Reading the interface of a nanobody against a DUF3006 protein

The starting design is a nanobody that lies across two surfaces of its target, a DUF3006 domain-containing protein from Oscillospiraceae.

Target sequence: MEYYAIDRIEGNYAVCEKDGETMVNISRALLPEGAGEGGVLRRLADGSFALDREEEERRRKEALELTDGLFDE

Starting design: QVQLQESGGGLEQAGDSLRLSCAASGLSFGFHPVGWFRQAPGKEREFVAYIHWVEDRTYYTNSVKGRFTISRDNAKNTVYLQMNSLKPEDTAVYYCARGGVYSTSVREEAFHYWGQGTQVTVSS

This is the structural model for those sequences.
Amino acid sequence: MEYYAIDRIEGNYAVCEKDGETMVNISRALLPEGAGEGGVLRRLADGSFALDREEEERRRKEALELTDGLFDE
Amino acid sequence: QVQLQESGGGLEQAGDSLRLSCAASGLSFGFHPVGWFRQAPGKEREFVAYIHWVEDRTYYTNSVKGRFTISRDNAKNTVYLQMNSLKPEDTAVYYCARGGVYSTSVREEAFHYWGQGTQVTVSS
Repeated sequence: MEYYAIDRIEGNYAVCEKDGETMVNISRALLPEGAGEGGVLRRLADGSFALDREEEERRRKEALELTDGLFDE
Repeated sequence: QVQLQESGGGLEQAGDSLRLSCAASGLSFGFHPVGWFRQAPGKEREFVAYIHWVEDRTYYTNSVKGRFTISRDNAKNTVYLQMNSLKPEDTAVYYCARGGVYSTSVREEAFHYWGQGTQVTVSS
């Protein structure tokens, strides 16, 4: 599953991190309603994108757990 | 135009305090860590302080713990570094940097956007 995390919206496109490594631009015409900074997208068969709110929450939980381990003083 | 801009640097005496600001334009901090780094003449750039987007958790290099405090104001899209009890060894150019979306790394290589830097000079 390829994920695209929205770094920011610039005019007619979203600047996204693909798989955490590559920055790519995705046309706003391909984005679902509610897509904005911090949104995590997955690509659909027709070439459009859907928000994956479960993946967003998983990343938030993972970051909290990693931060607890790193900053537990 | 995406930009981080540091401000607040200057010439101080040992023991003084100084507050640096990092204002973002075209970028936000809501899902990204923000860090302060510094580079003294002839030395490598080093990590100073980090504020994580989850619960605003903070981390500091040992030489500044208890003296420096990182904080942020999301409404102003700005991050601060309060520097108390300044020492001559704090003399450096201070850089603000923002990491990748959802990043939890403190490594310099994980920070994608950097300011131009602001000079802090501390006299003995």

Residues are numbered sequentially along each chain, not by an antibody scheme. The binder's CDR1 and much of CDR3 meet the target's strands and an adjoining loop, around Asp7, Arg8, Glu17 and Glu37. CDR2 and the rest of CDR3 follow a target helix from Arg59 to Thr67, continuing to Phe71. Every structure and binding outcome here is computed, not measured. Each design is compared with the baseline, the best so far, and every change is in the binder.

1. Problem: True or false: Val106Leu is predicted to outperform the baseline. Solution: False; they roughly tie. This CDR3 valine rests against target Phe71, while the longer leucine finds no lasting partner, so the contact seems dispensable here. Valine stays.

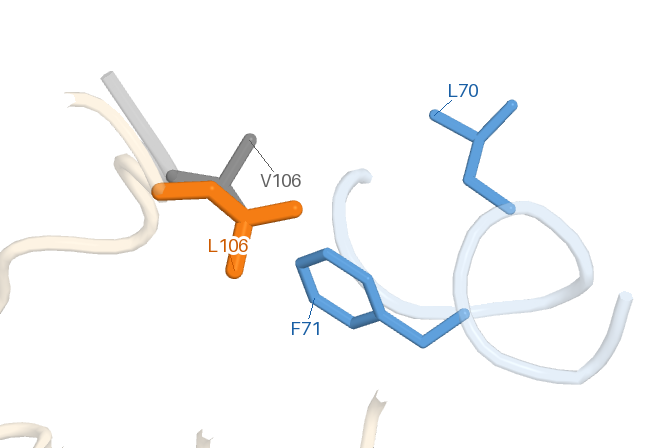
Val106Leu beside target Leu70 and Phe71, with the old side chain gray, the new one orange and target residues blue. Dashes in these pictures mark polar contacts in a single prediction; the description keeps to bonds found in a majority of the models.

2. Problem: Does combining Phe31Leu, Arg57Gly and Tyr59Pro improve predicted binding? Solution: No; it underperforms. In CDR2, glycine gives up arginine's salt bridge to target Asp68 and its packing along the helix, though proline still reaches target Phe71. In CDR1, leucine keeps target Gly38 but loses Glu37. Any of these changes could be responsible.

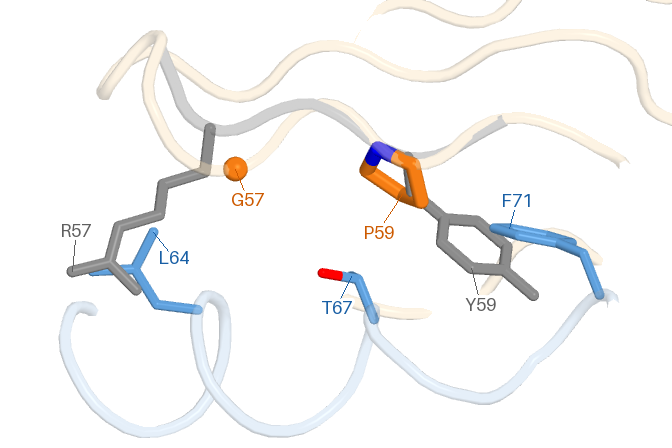
Tyr59Pro and Arg57Gly near target Leu64, Thr67 and Phe71, with the old binder overlaid on the new pose.

3. Problem: What happens to modelled binding with Glu55Leu, Arg98Phe and Tyr113His? Solution: It weakens. Leu55 still touches target Leu64, and His113 still hydrogen-bonds to target Arg8. Phenylalanine, however, cannot replace the CDR3 arginine's salt bridge to target Asp7, a plausible cause. Binder Val101 also leaves target Glu17.

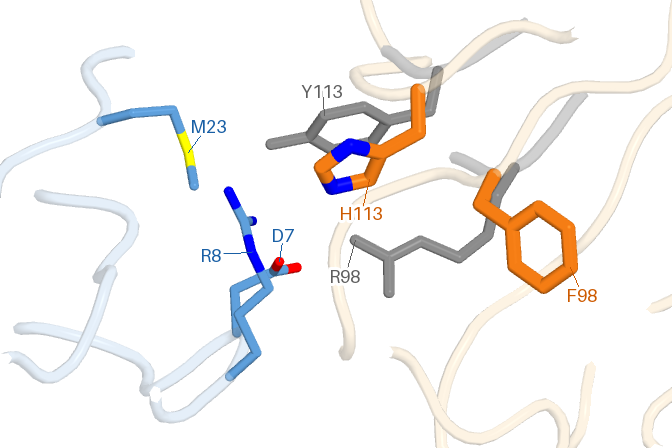
Tyr113His and Arg98Phe with target Asp7, Arg8 and Met23.

4. Problem: What is the expected outcome of Gly100Lys, Val101His and Tyr113Met? Solution: A large reduction. The design has no reliable placement, so its contacts cannot be read. Larger CDR3 side chains may crowd the strands where valine met target Ala5 and Glu17, and methionine is a poor substitute for tyrosine's hydrogen bond to target Arg8.

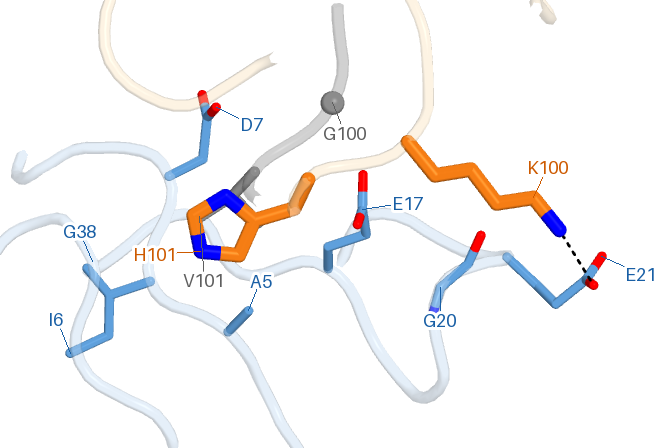
Val101His and Gly100Lys near target Ala5, Asp7 and Glu17.

5. Problem: Predict the consequence of Arg57Tyr, Thr58Ile and Tyr102Gln. Solution: Probably much weaker engagement, with no dependable pose. In the baseline, CDR3's Tyr102 lies against target Gly38, Val40 and Arg59 and hydrogen-bonds to the Gly38 backbone. Glutamine lacks that broad ring, but Arg57 goes too, so the blame is uncertain.

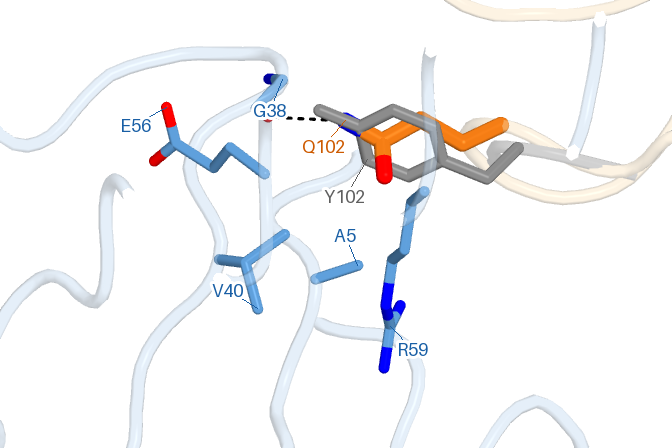
Tyr102Gln with target Gly38, Val40 and Arg59.

6. Problem: Tell me whether His112Ala compromises predicted binding. Solution: It strengthens it, and becomes the baseline. The CDR3 histidine only grazes target Glu17, and alanine makes no lasting contact. Binder Val101 loses its backbone hydrogen bond to that glutamate and gains packing on target Asp7. Perhaps the smaller side chain lets the loop settle differently.

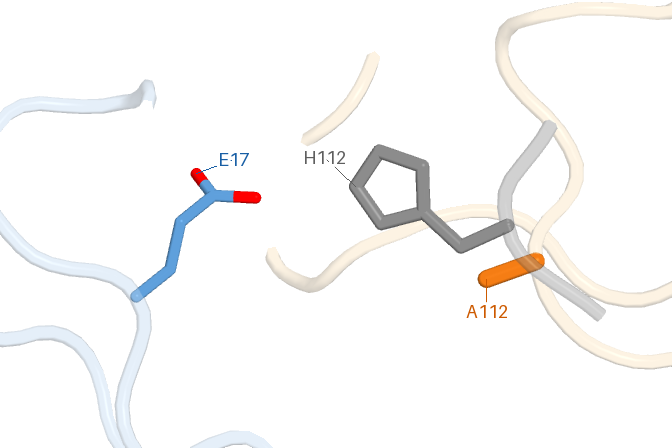
His112Ala near target Glu17.

7. Problem: True or false: Leu27Asn, Thr58Ser and Arg107Glu together should outperform the baseline. Solution: True, by prediction, and all three carry forward. CDR1's Asn27 keeps the packing on target Arg8, while CDR2's Ser58 gains a backbone-to-backbone hydrogen bond with target Asp72. Position 107 has no lasting contact either way. Binder Gln1 also bonds to target Glu10, and binder His32 packs against target Asp7. This comparison cannot apportion the credit.

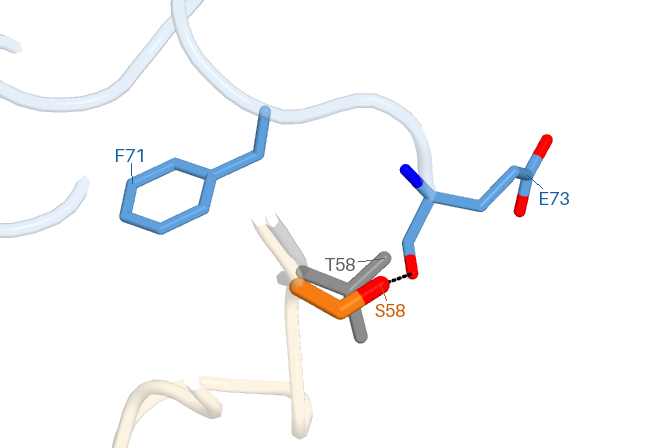
Thr58Ser near target Phe71 and Glu73.

8. Problem: Is it correct that Glu55Ser, Ser58Ala and Tyr102Ala improve modelled binding? Solution: Incorrect; the design badly underperforms and its placement is uncertain. Alanine cannot fill the space tyrosine occupies among target Ala5, Gly38, Val40 and Arg59. That is a likely cause, although the CDR2 changes beside target Leu64 and Asp72 may contribute.

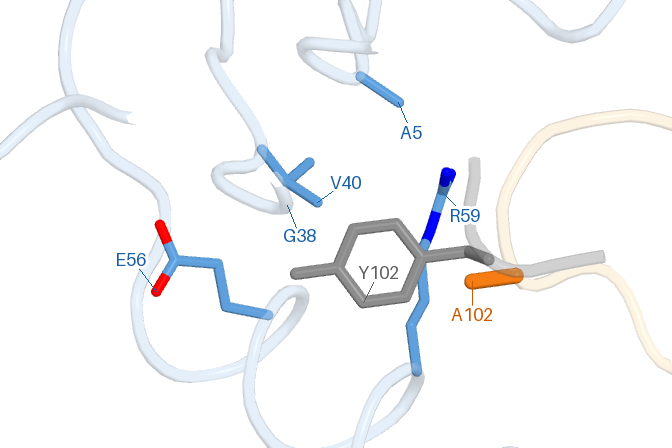
Tyr102Ala with target Ala5, Gly38, Val40 and Arg59.

9. Problem: What happens to predicted binding with Ser28Leu? Solution: It gets much weaker. This CDR1 serine hydrogen-bonds to target Glu37 through backbone and side chain, and leucine holds neither. Binder Gln1 and Val2 also lose target Glu10 and Arg8. A greasy side chain seems to unsettle this charged edge.

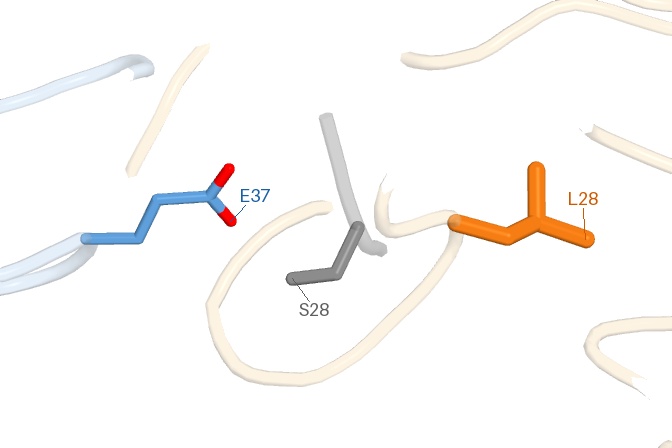
Ser28Leu beside target Glu37.

10. Problem: What is the computed outcome of Phe31Tyr, Tyr50Ser, His52Ile and Glu55Gly? Solution: An improvement, giving a new baseline. Tyr31 keeps target Glu37 and Gly38, and Ile52 keeps target Thr67 and Phe71, while Ser50 and Gly55 give up their contacts. Binder Val54 gains target Ala63, and binder Arg57 trades its salt bridge with target Asp68 for a hydrogen bond to Thr67. A trimmer CDR2 may fit the helix better, but no change is isolated.

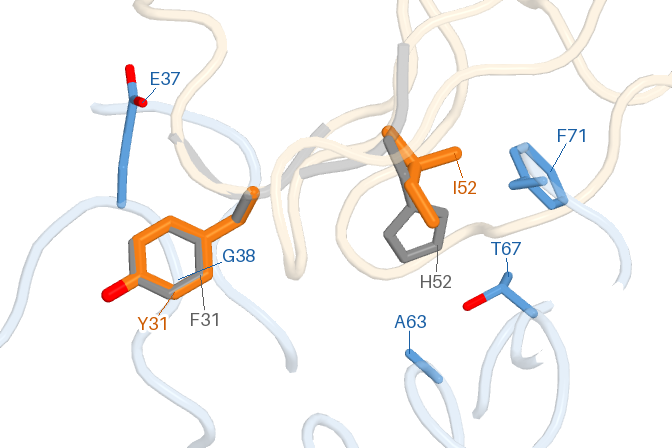
Phe31Tyr and His52Ile with target Glu37, Gly38, Thr67 and Phe71.

11. Problem: Predict how Arg57Thr affects engagement. Solution: It probably weakens. Arginine spans target Leu64 and Phe71, hydrogen-bonding to Thr67 and the Leu64 backbone. Threonine only packs against target Thr67, and binder Ser58 loses its bond to target Asp72. Arginine's long reach and polar tip appear to support this stretch.

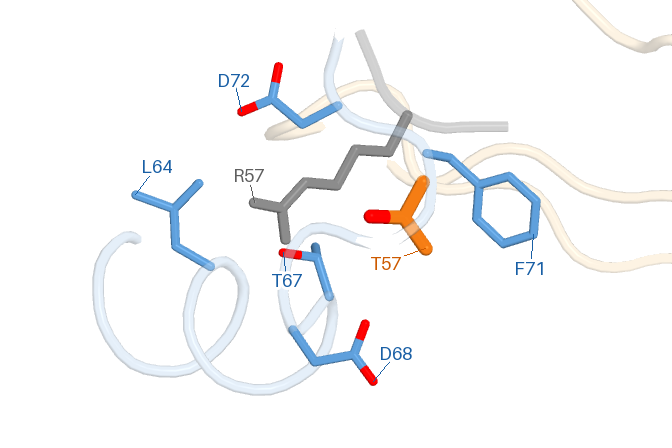
Arg57Thr among target Leu64, Thr67, Asp68, Phe71 and Asp72.

12. Problem: Does Gly26Glu compromise modelled binding? Solution: No; it is about the same, and glycine stays. This CDR1 position merely brushes target Ile9, and glutamate finds no partner, suggesting it lies outside the working interface.

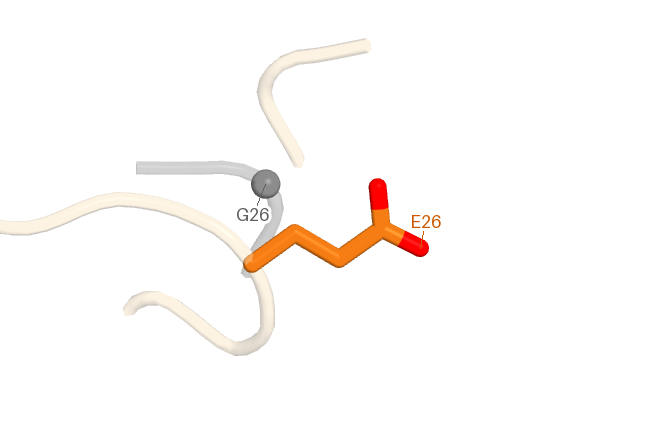
Gly26Glu, with no target residue near enough to draw.

13. Problem: True or false: Ser50Arg, Arg57Gln and Tyr102Asp together are expected to beat the baseline. Solution: False; the design falls far behind, without a trustworthy pose. It adds bulk at 50, shortens the helix-binding side chain at 57, and puts a small acid where tyrosine covered target Val40. Their effects cannot be separated.

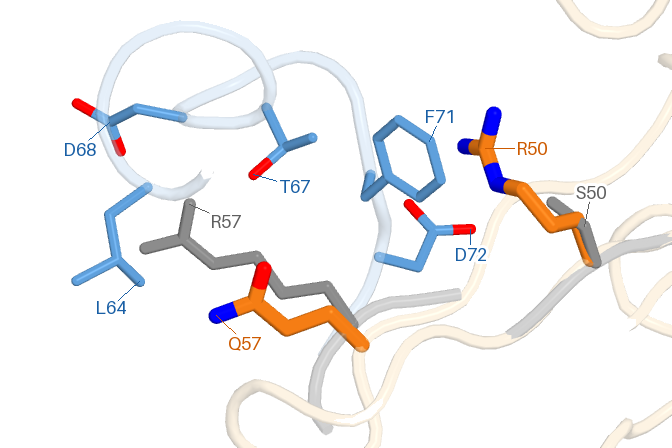
Arg57Gln and Ser50Arg near target Leu64, Thr67 and Phe71, with the variant overlaid on the earlier pose.

14. Problem: Is it correct that Ser28Arg outperforms the baseline in prediction? Solution: Incorrect; it is on par, and serine stays. Arginine keeps the backbone hydrogen bond to target Glu37 but forms no salt bridge. Since leucine lost that bond, polarity and backbone position may matter more here than serine's hydroxyl.

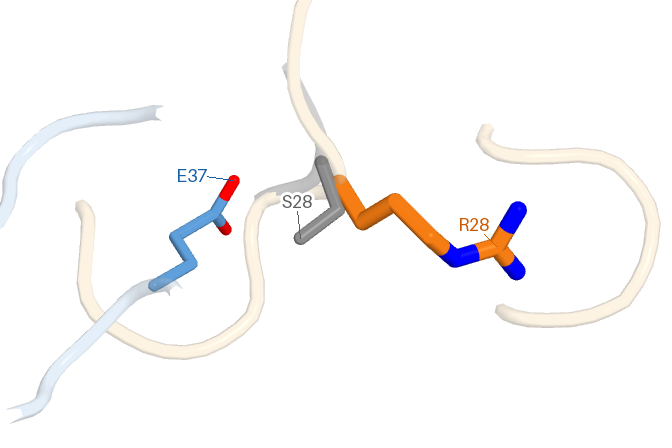
Ser28Arg beside target Glu37.

15. Problem: What happens to computed binding with Asn27Leu? Solution: It weakens. Asparagine packs against target Arg8, whereas the restored leucine only skims it. Binder Gln1, Val2 and His32 also lose contacts with the target strand. This reversal suggests that asparagine contributed to the gain in design 7.

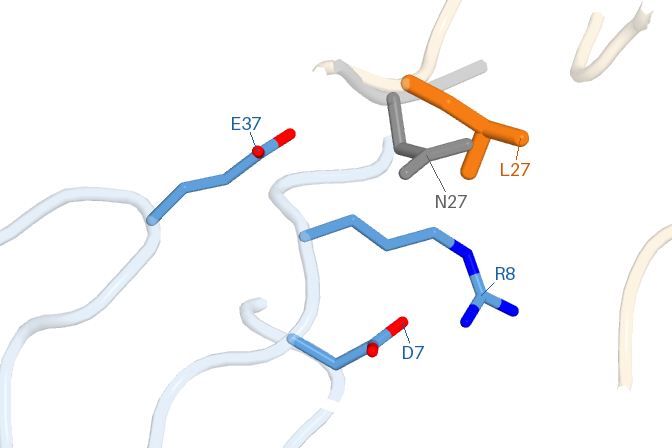
Asn27Leu near target Asp7, Arg8 and Glu37.

16. Problem: What is the predicted outcome of Asn27Tyr, Tyr31Glu, Gly100Ala and Val106Thr? Solution: A large reduction. Glu31 gains a salt bridge to target Arg60 but loses Glu37, and binder Trp53 leaves that arginine. Tyr27 and Thr106 only graze target Arg8 and Phe71, respectively, while Ala100 adds no firm contact. Lost packing may outweigh the new charge pair.

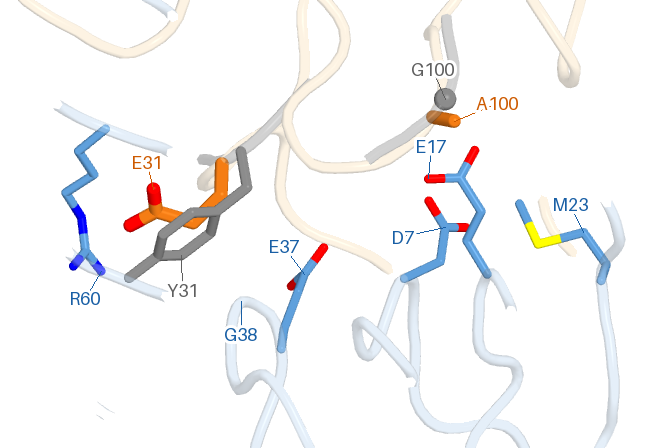
Tyr31Glu and Gly100Ala near target Asp7, Glu17, Glu37, Gly38 and Arg60.

17. Problem: Predict the consequence of Asn27His, Ser50Tyr and Gly100Lys. Solution: Probably much weaker engagement. Yet His27 packs against target Arg8 and Glu37, Tyr50 regains target Phe71, and Lys100 forms a salt bridge with target Glu17. Binder Ser58 and Val106 lose their holds on target Asp72 and Phe71, but the contacts do not readily explain so large a drop.

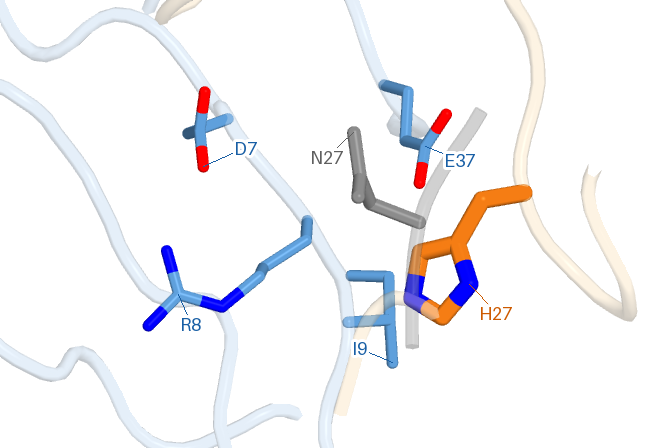
Asn27His near target Asp7, Arg8, Ile9 and Glu37.

The best overall is design 10, which has a confidently modelled interface and is predicted to bind far better than the start. It carries Leu27Asn, Phe31Tyr, Tyr50Ser, His52Ile, Glu55Gly, Thr58Ser, Arg107Glu and His112Ala.

Final design: QVQLQESGGGLEQAGDSLRLSCAASGNSFGYHPVGWFRQAPGKEREFVASIIWVGDRSYYTNSVKGRFTISRDNAKNTVYLQMNSLKPEDTAVYYCARGGVYSTSVEEEAFAYWGQGTQVTVSS

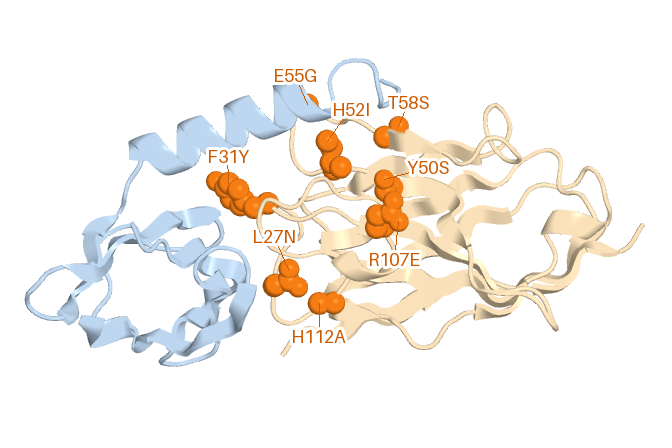
The final complex, target pale blue and binder pale orange, with side chains that differ from the start as orange spheres.

What does this target want? Along its charged strands and loop, the predictions favor polar binder residues: Asn27 against target Arg8, serine or arginine at 28 bonding to target Glu37, and His32 and Arg98 at target Asp7. They favor aromatic rings at binder positions 31 and 102 around target Gly38, and small side chains at 100 and 112, although the evidence for 31, 98, 100 and 102 comes only from combined changes.

Along the target helix and Phe71, the favored design packs with Ile52, Trp53, Val54 and Tyr59, holds on with the long Arg57, and pairs its backbone at 58 with target Asp72. The predictions argue against leucine at 27 or 28, shortening Arg57, replacing Tyr102, and expecting a new salt bridge to pay for disturbed packing.